A tryptophan, next to last in its chain, marks the binding site on this target, an LLM class flavin-dependent oxidoreductase from an unclassified Dietzia. The sequence may be just one domain of the enzyme. All structures and binding effects here are predicted; none are measured.

Target: TEAPTARIDKPQVMAGINVIVADTDEEAQREFTTLQQMFLDLRAGRRRKIQPPVDPAQFAGSSPGMLEISAVGSPETVKAQLDEFVERTGADELITVTYAFDPAVRNRSIELLAELWF

Starting binder: SFYRVDLENVSMLIFRRDGPLPPLEIEVSPEPDPDDELAVYYVKYGDFWQALFAPRDSEPTIEKIDRH

Co-folded model of the target and the binder:
């Protein structure tokens, strides 16, 4: 029997969320633009390499669309966002995905995420 | 415990509140377009799956981490 291809919203809940943790909210929002650019490329049928961060003002006023499920910010901001997300969804399992242009930024985000969630 | 999956430009963490972590599998999309710079890697976990986009020659790694 083949499993569903999407998130299951029944009693056994798995919930996925995009995460970028940085030292400040501002830095995190800048790093998040890489994913925003990748998403636009994918929607246009382009599978080009991920791009360096750009000025977040470029996305000001834009609806996040399918990126609305994201936790972006300092450790304090992201912890609050993740706590709310888990409470709202009732998630038994949390799945986080982090894209970053600079591997050092990605590793730092993962390190901070592991510290704040445990 | 949690899983950490790494590809060249993306990391995925899977946290479970209670109970053992089920097996995790990674499949690469079978015939990527030669013009594409990113390939799709499907991470299957129980009845759930997640698509990750990473360079075609990425070598995925899976690490199971026990927290103290």
């Amino acid at each position: 029997t083949e499993a569903p291809t999407a998130r299951i919203d029944k009693p056994q809940v798995m919930a996925g969320i995009n995460v970028i943790v940085a030292d400040t909210d501002e830095e995190a929002q800048r790093e998040f633009t890489t994913l925003q650019q990748m998403f636009l490329d994918l929607r246009a049928g382009r599978r080009r390499k991920i791009q360096p961060p750009v000025d977040p003002a470029q996305f000001a006023g834009s609806s996040p669309g399918m990126l609305e499920i994201s936790a972006v910010g300092s450790p304090e901001t992201v912890k609050a966002q993740l706590d709310e997300f888990v409470e709202r969804t009732g998630a038994d399992e949390l799945i986080t995905v982090t894209y970053a242009f600079d591997p050092a930024v990605r590793n730092r985000s993962i390190e901070l995420l592991a510290e704040l969630w445990f | 415990s949690f899983y950490r999956v790494d590809l060249e430009n993306v990391s995925m963490l899977i946290f479970r509140r209670d109970g053992p972590l089920p097996p995790l599998e990674i499949e690469v999309s079978p015939e990527p377009d030669p013009d594409d710079e990113l390939a799709v890697y499907y991470v299957k976990y129980g009845d759930f799956w997640q698509a990750l986009f990473a360079p075609r020659d990425s070598e995925p790694t899976i690490e199971k981490i026990d927290r103290h």

The binder is a 68-residue miniprotein. Its second strand, residues 10 to 16, pairs through backbone hydrogen bonds with the target strand around L94, T96 and T98. Each variant is built on, and compared with, the working design, meaning the best so far. Residues belong to the binder unless assigned to the target.

Problem: Are S11->N and F48->M worth making?

Solution: Not for binding; no change is expected. Asparagine, small and polar like serine, keeps the strand pairing with target T98 and the hydrogen bond to target R106. M48 still touches target M14 but loses target I95, while W49 and Q50 gain contacts. The working design stays.

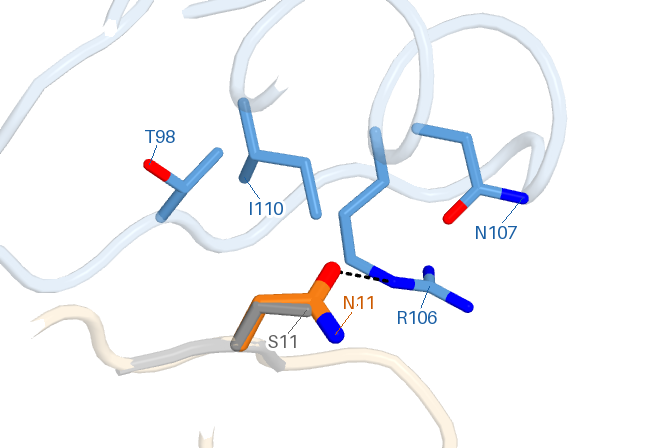
S11->N near target T98, R106 and I110, with the old side chain gray, the new one orange and target residues blue. These views use one predicted model apiece and draw its polar contacts as dashes; only those that persist from model to model count as bonds in the text.

Problem: Is the N9->L, R16->K variant worth synthesizing for tighter binding?

Solution: No, it is predicted to bind worse. Loop residue L9 reaches target F101 and hydrogen-bonds through its backbone to target R106, but E8 and S11 lose their bonds to that arginine. K16 keeps the salt bridge to target E93. The loop's rearranged bonding may outweigh the added nonpolar contact.

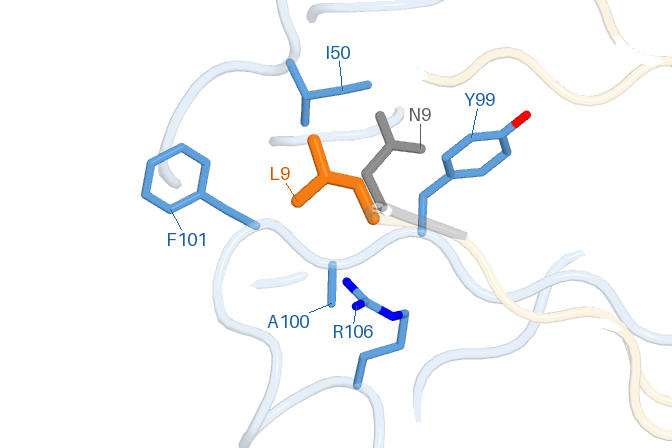
N9->L near target I50, F101 and R106.

Problem: True or false: V10->R with F48->I weakens predicted binding.

Solution: True, by a large margin. The variant has no reliable placement on the target, so its contacts cannot be read. V10 lay against target Y99, and F48 against target M14 and I95. A long, charged arginine or a branched isoleucine could disturb these nonpolar contacts.

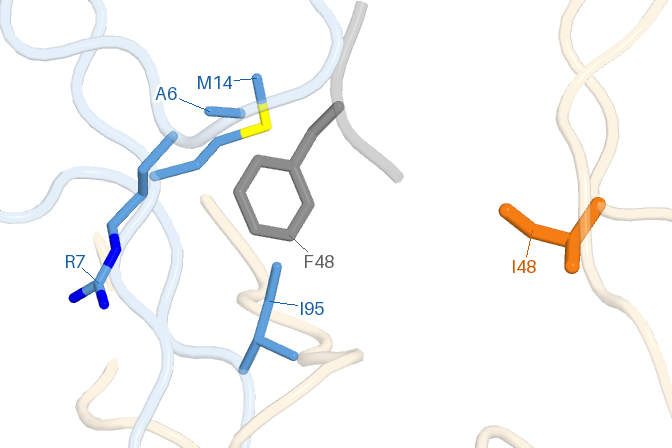
F48->I near target M14 and I95, with the variant laid onto the earlier design's pose.

Problem: Would V10->E and F15->V pay off?

Solution: Probably not; binding is predicted to fall. E10 puts a charge against target Y99. At the strand's other end, V15 still meets target W117 and F118 but no longer target L94, and M12 loses target I95. Valine may be too short for this hydrophobic corner, though the glutamate could also be responsible.

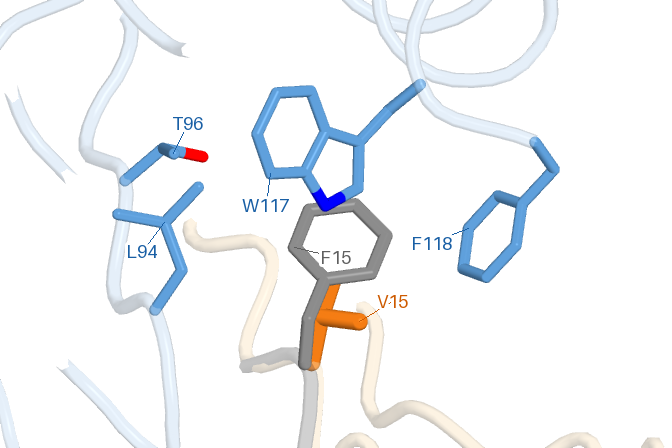
F15->V near target L94, W117 and F118.

Problem: If tighter binding is the goal, should we make V5->I with F15->L?

Solution: Yes, a gain is predicted, and this becomes the working design. Leucine, longer than valine, keeps all of phenylalanine's partners: target L94, W117 and F118. F2 and R67 now reach target A114, and R17 meets target W117 while giving up its salt bridge to target D92. Losing the ring may let these neighbors settle closer. Position 5 makes no lasting target contact either way, but an indirect contribution is possible.

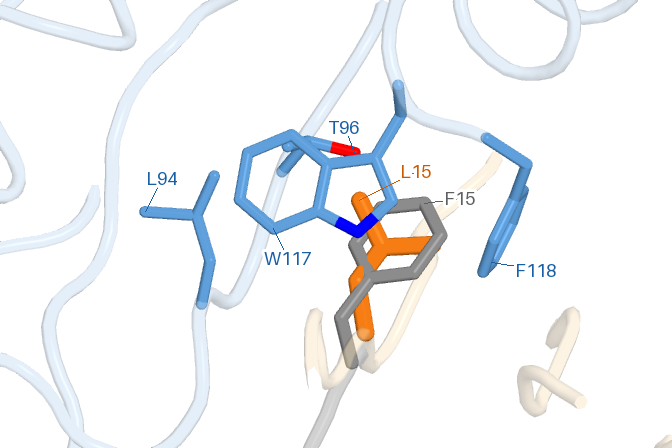
F15->L near target L94, W117 and F118.

Problem: True or false: with V10->Y and E31->L, the binder is expected to fall behind the working design.

Solution: True, it is predicted to bind less well. Tyrosine touches target V97 as well as Y99, but loop residue 31 loses its salt bridge to target R47. L38 also loses target M38 and R48 and its backbone bond to target R47. Extra contact at position 10 apparently fails to make up for this looser region.

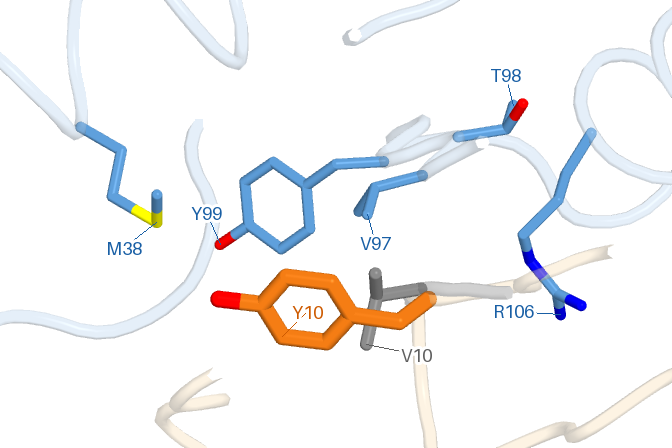
V10->Y near target V97 and Y99.

Problem: Is it worth trying V10->Y with L13->V?

Solution: Probably not; a steep fall in binding is predicted. Y10 again touches target V97 and Y99. V13 keeps its strand pairing and its contacts with target I110 and L113, but S11 loses target I110 and L15 loses target L94. A shorter side chain may support this hydrophobic face poorly, although tyrosine, present in both setbacks, is also suspect.

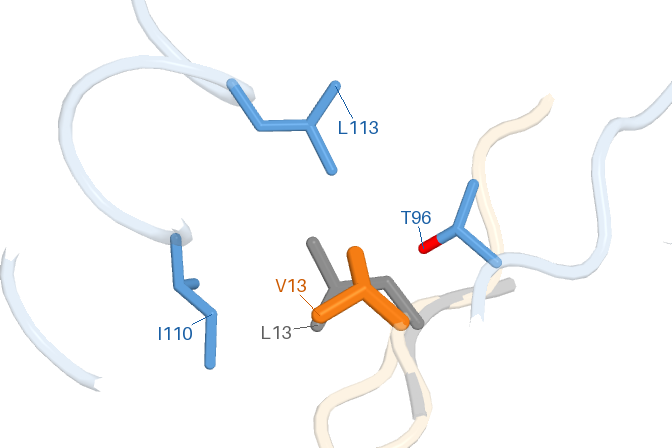
L13->V near target T96, I110 and L113.

Problem: Does the R4->Y, E37->S variant merit synthesis as a tighter binder?

Solution: No, its predicted binding is weaker. In the first strand, Y4 still rests on target I110 but lacks arginine's hydrogen bond to target N107. Loop residue S37 trades a bond to the backbone of target K49 for one to target R47. D6 gains a salt bridge to target R106, which seems insufficient compensation.

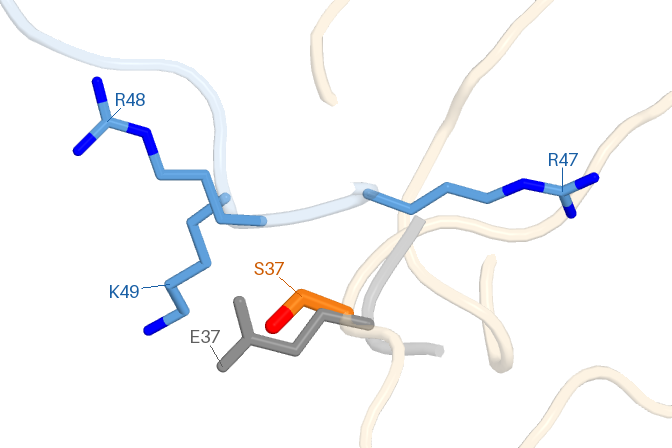
E37->S near target R47, R48 and K49.

Problem: True or false: F2->L with N9->D lowers predicted affinity.

Solution: False; it is modelled to bind about as well, and the working design stays. The smaller L2 keeps target F118 but loses target A114. D9, shaped like asparagine, retains target I50 and A100 and adds a backbone bond to target R106, which S11 loses as a hydrogen-bond partner. E8 gains a salt bridge to target K49. These changes may cancel.

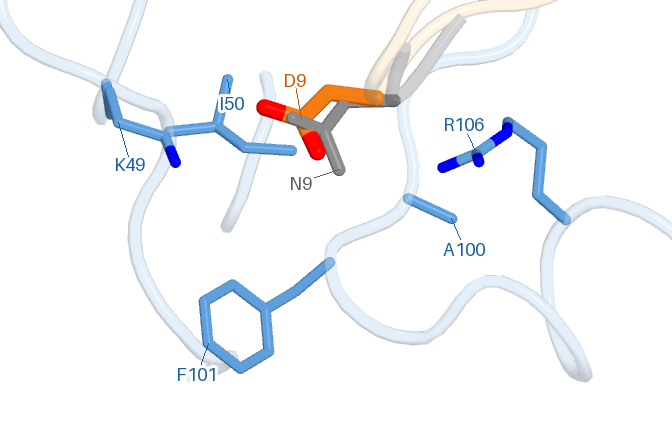
N9->D near target I50, A100 and R106.

Problem: Are L13->F and E31->D worth the effort?

Solution: Not for binding; little change is expected, so neither is kept. F13 fits against target I110 and L113 and reaches target A114, which F2 and R67 lose. The shorter D31 drops the salt bridge to target R47. That bridge therefore looks dispensable, unless the new ring offsets its loss.

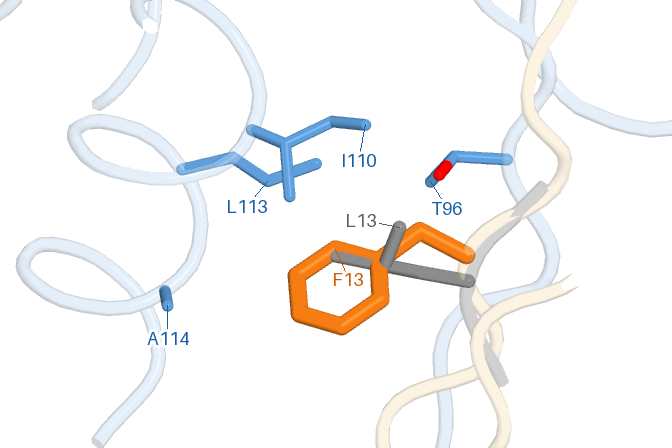
L13->F near target I110, L113 and A114.

Problem: Should a search for tighter binding include M12->D with L38->F?

Solution: No, it is predicted to bind far worse. M12 lay on target I95, whereas the short, charged aspartate only grazes that strand. F38, in the fourth strand, loses target M38 and the backbone bond to target R47, touching target R48 and K49. Both a charge on a nonpolar surface and an ill-fitting ring are plausible causes.

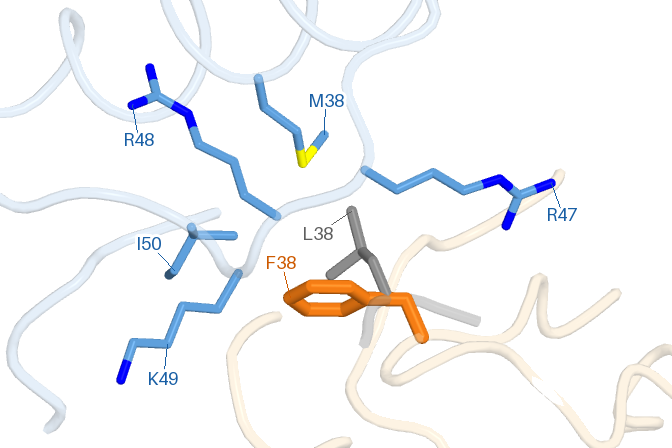
L38->F near target M38, R47, R48 and K49.

Problem: True or false: R4->Y with Q50->E leaves the binder weaker in prediction.

Solution: True, binding is expected to drop. Y4 again forfeits the hydrogen bond to target N107. E50, in the fifth strand, keeps glutamine's contact with target V97 but brings a charge to that nonpolar side chain. Two losses with R4->Y hint that arginine matters, without isolating it.

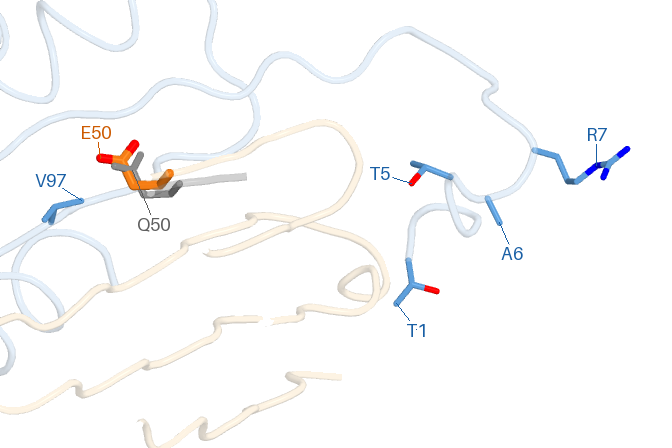
Q50->E near target R7 and V97.

Problem: Would S1->G and R17->D be worthwhile?

Solution: Probably not; weaker binding is predicted. S1 only brushed target F118, and glycine makes no lasting contact. R17, just past the pairing strand, formed a salt bridge with target D83 and lay against target W117. Aspartate does neither, and its short reach and reversed charge are the likelier cause.

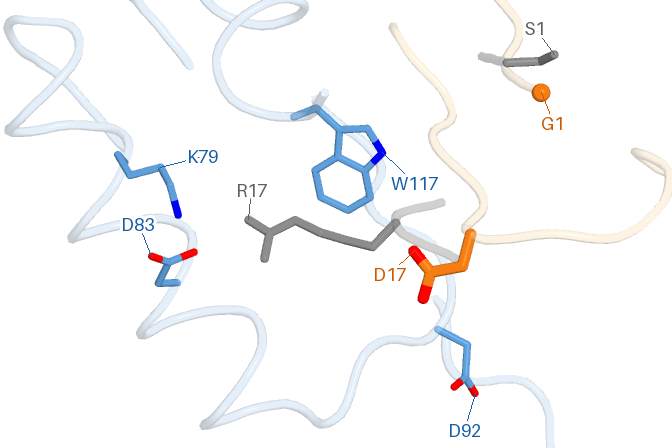
R17->D and S1->G, with target K79, D83, D92 and W117.

Problem: Is the R16->M, R67->A variant a good candidate for tighter binding?

Solution: No, it is expected to bind worse. The neutral M16 gives up the salt bridge to target E93 and touches target W117, which R17 loses. Near the C-terminus, the small A67 keeps target F118 but not A114. Lost charge pairing and thinner packing may both count.

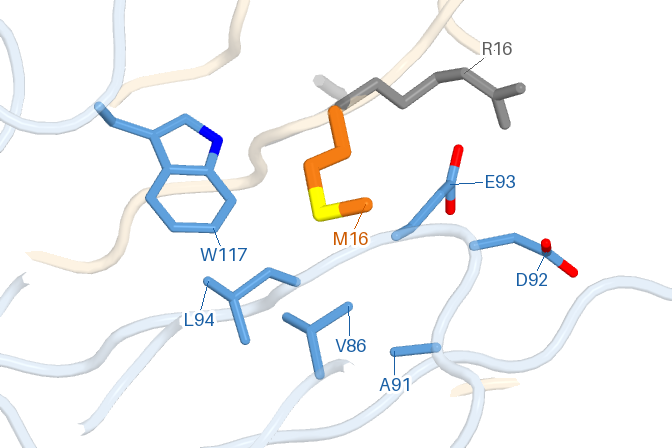
R16->M near target E93 and W117.

Problem: True or false: with F2->Y and F53->Y, the binder is predicted to trail the working design.

Solution: False; it is predicted to bind better and becomes the working design. Y2 still lies on target A114 and F118. Y53, in the fifth strand, keeps target M38 and L42 and its backbone bond to target Y99. Each ring gains a hydroxyl, which could suit a partly exposed position, but the unchanged contacts do not explain the gain.

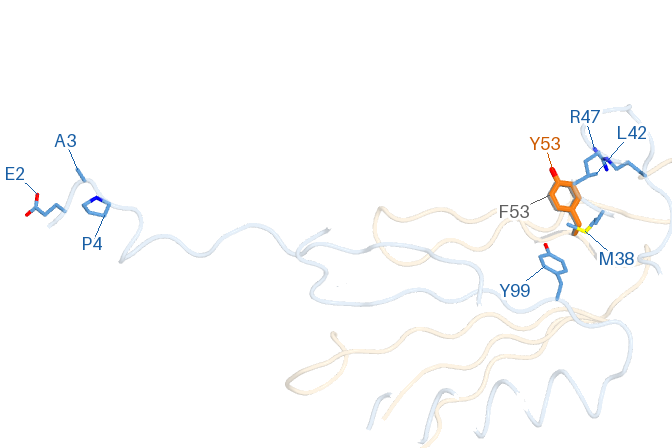
F53->Y near target M38, L42 and Y99.

Problem: Is there value in S11->L with I14->E?

Solution: Probably not; a large loss of binding is predicted. L11 gives up target T98, R106 and I110 for target V97. E14 leaves target I95 and takes up the kind of contacts L15 made, with the backbone of target L94 and with target W117. The strand appears to slip out of register, perhaps because a bulky residue replaces a small polar one and a charge replaces a hydrophobic one.

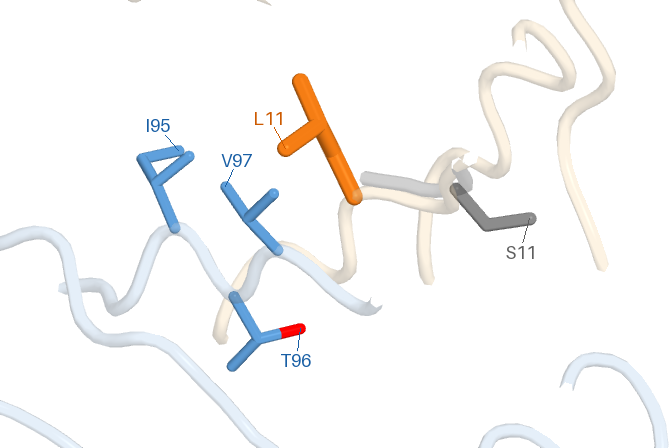
S11->L near target I95, T96 and V97, with the old binder laid onto the new pose.

Problem: For tighter binding, is Y53->F with K64->R worth synthesizing?

Solution: No, predicted binding declines. F53 makes the same contacts as tyrosine, with target M38, L42 and Y99, and position 64 has no persistent target contact either way. The contacts offer no explanation. The result fits a benefit from the Y53 hydroxyl, though K64->R could contribute.

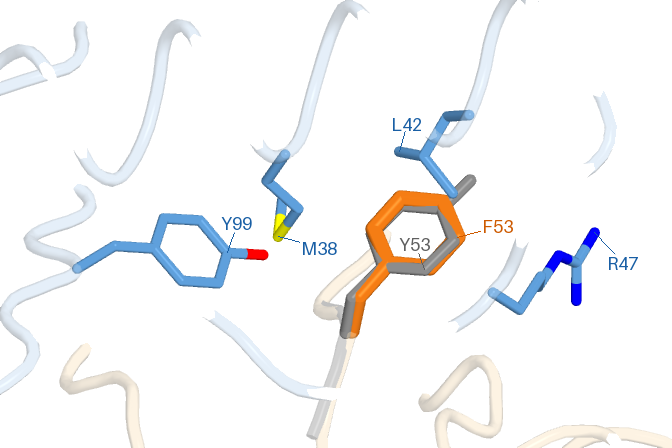
Y53->F near target M38, L42 and Y99.

Problem: True or false: F48->L with R67->Y costs predicted affinity.

Solution: True, it is modelled to bind less well. L48 loses target I95, but so did methionine in a variant that held level. Y67 adds target E115 but loses arginine's hydrogen bond to the backbone of target A114. The N9 bond to target A100 and the R17 salt bridge to target D83 also disappear, so the cost may be spread out.

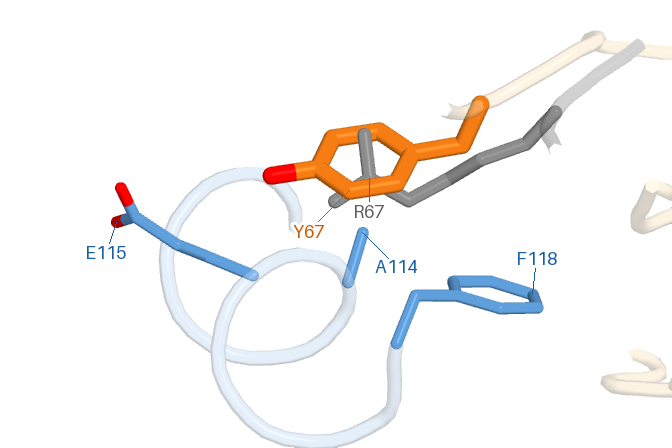
R67->Y near target A114, E115 and F118.

The best design overall carries F2->Y, V5->I, F15->L and F53->Y. It is predicted to bind far better than the starting binder, with a confidently modelled interface.

Final binder: SYYRIDLENVSMLILRRDGPLPPLEIEVSPEPDPDDELAVYYVKYGDFWQALYAPRDSEPTIEKIDRH

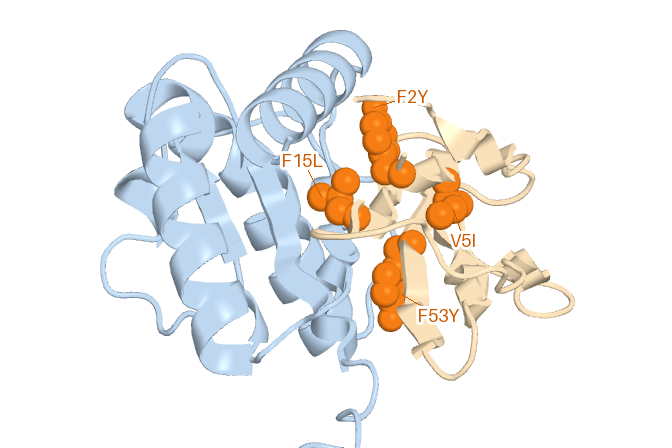
The final complex, with the target pale blue, the binder pale orange and the side chains that differ from the start as orange spheres.

The predictions favor a binder strand held in register with target L94, T96 and T98, with the caution that every mutation was tested in a pair. Along that strand they favor valine at 10, a small polar residue at 11 facing target R106, and nonpolar residues at 12 and 14 over target I95. Leucine or phenylalanine suits 13, against target I110 and L113, and leucine suits 15, beside target L94, W117 and F118.

Around the strand, they favor positive side chains at 16 and 17 for target E93 and D83, and arginines at 4 and 67 for hydrogen bonds to target N107 and A114. L38 and Y53 cover target M38, F48 covers target M14, and Y2 covers target F118. They disfavor charges at 10, 12 and 14, bulky side chains at 10, 11 and 38, valine at 13 or 15, and an acid at 17.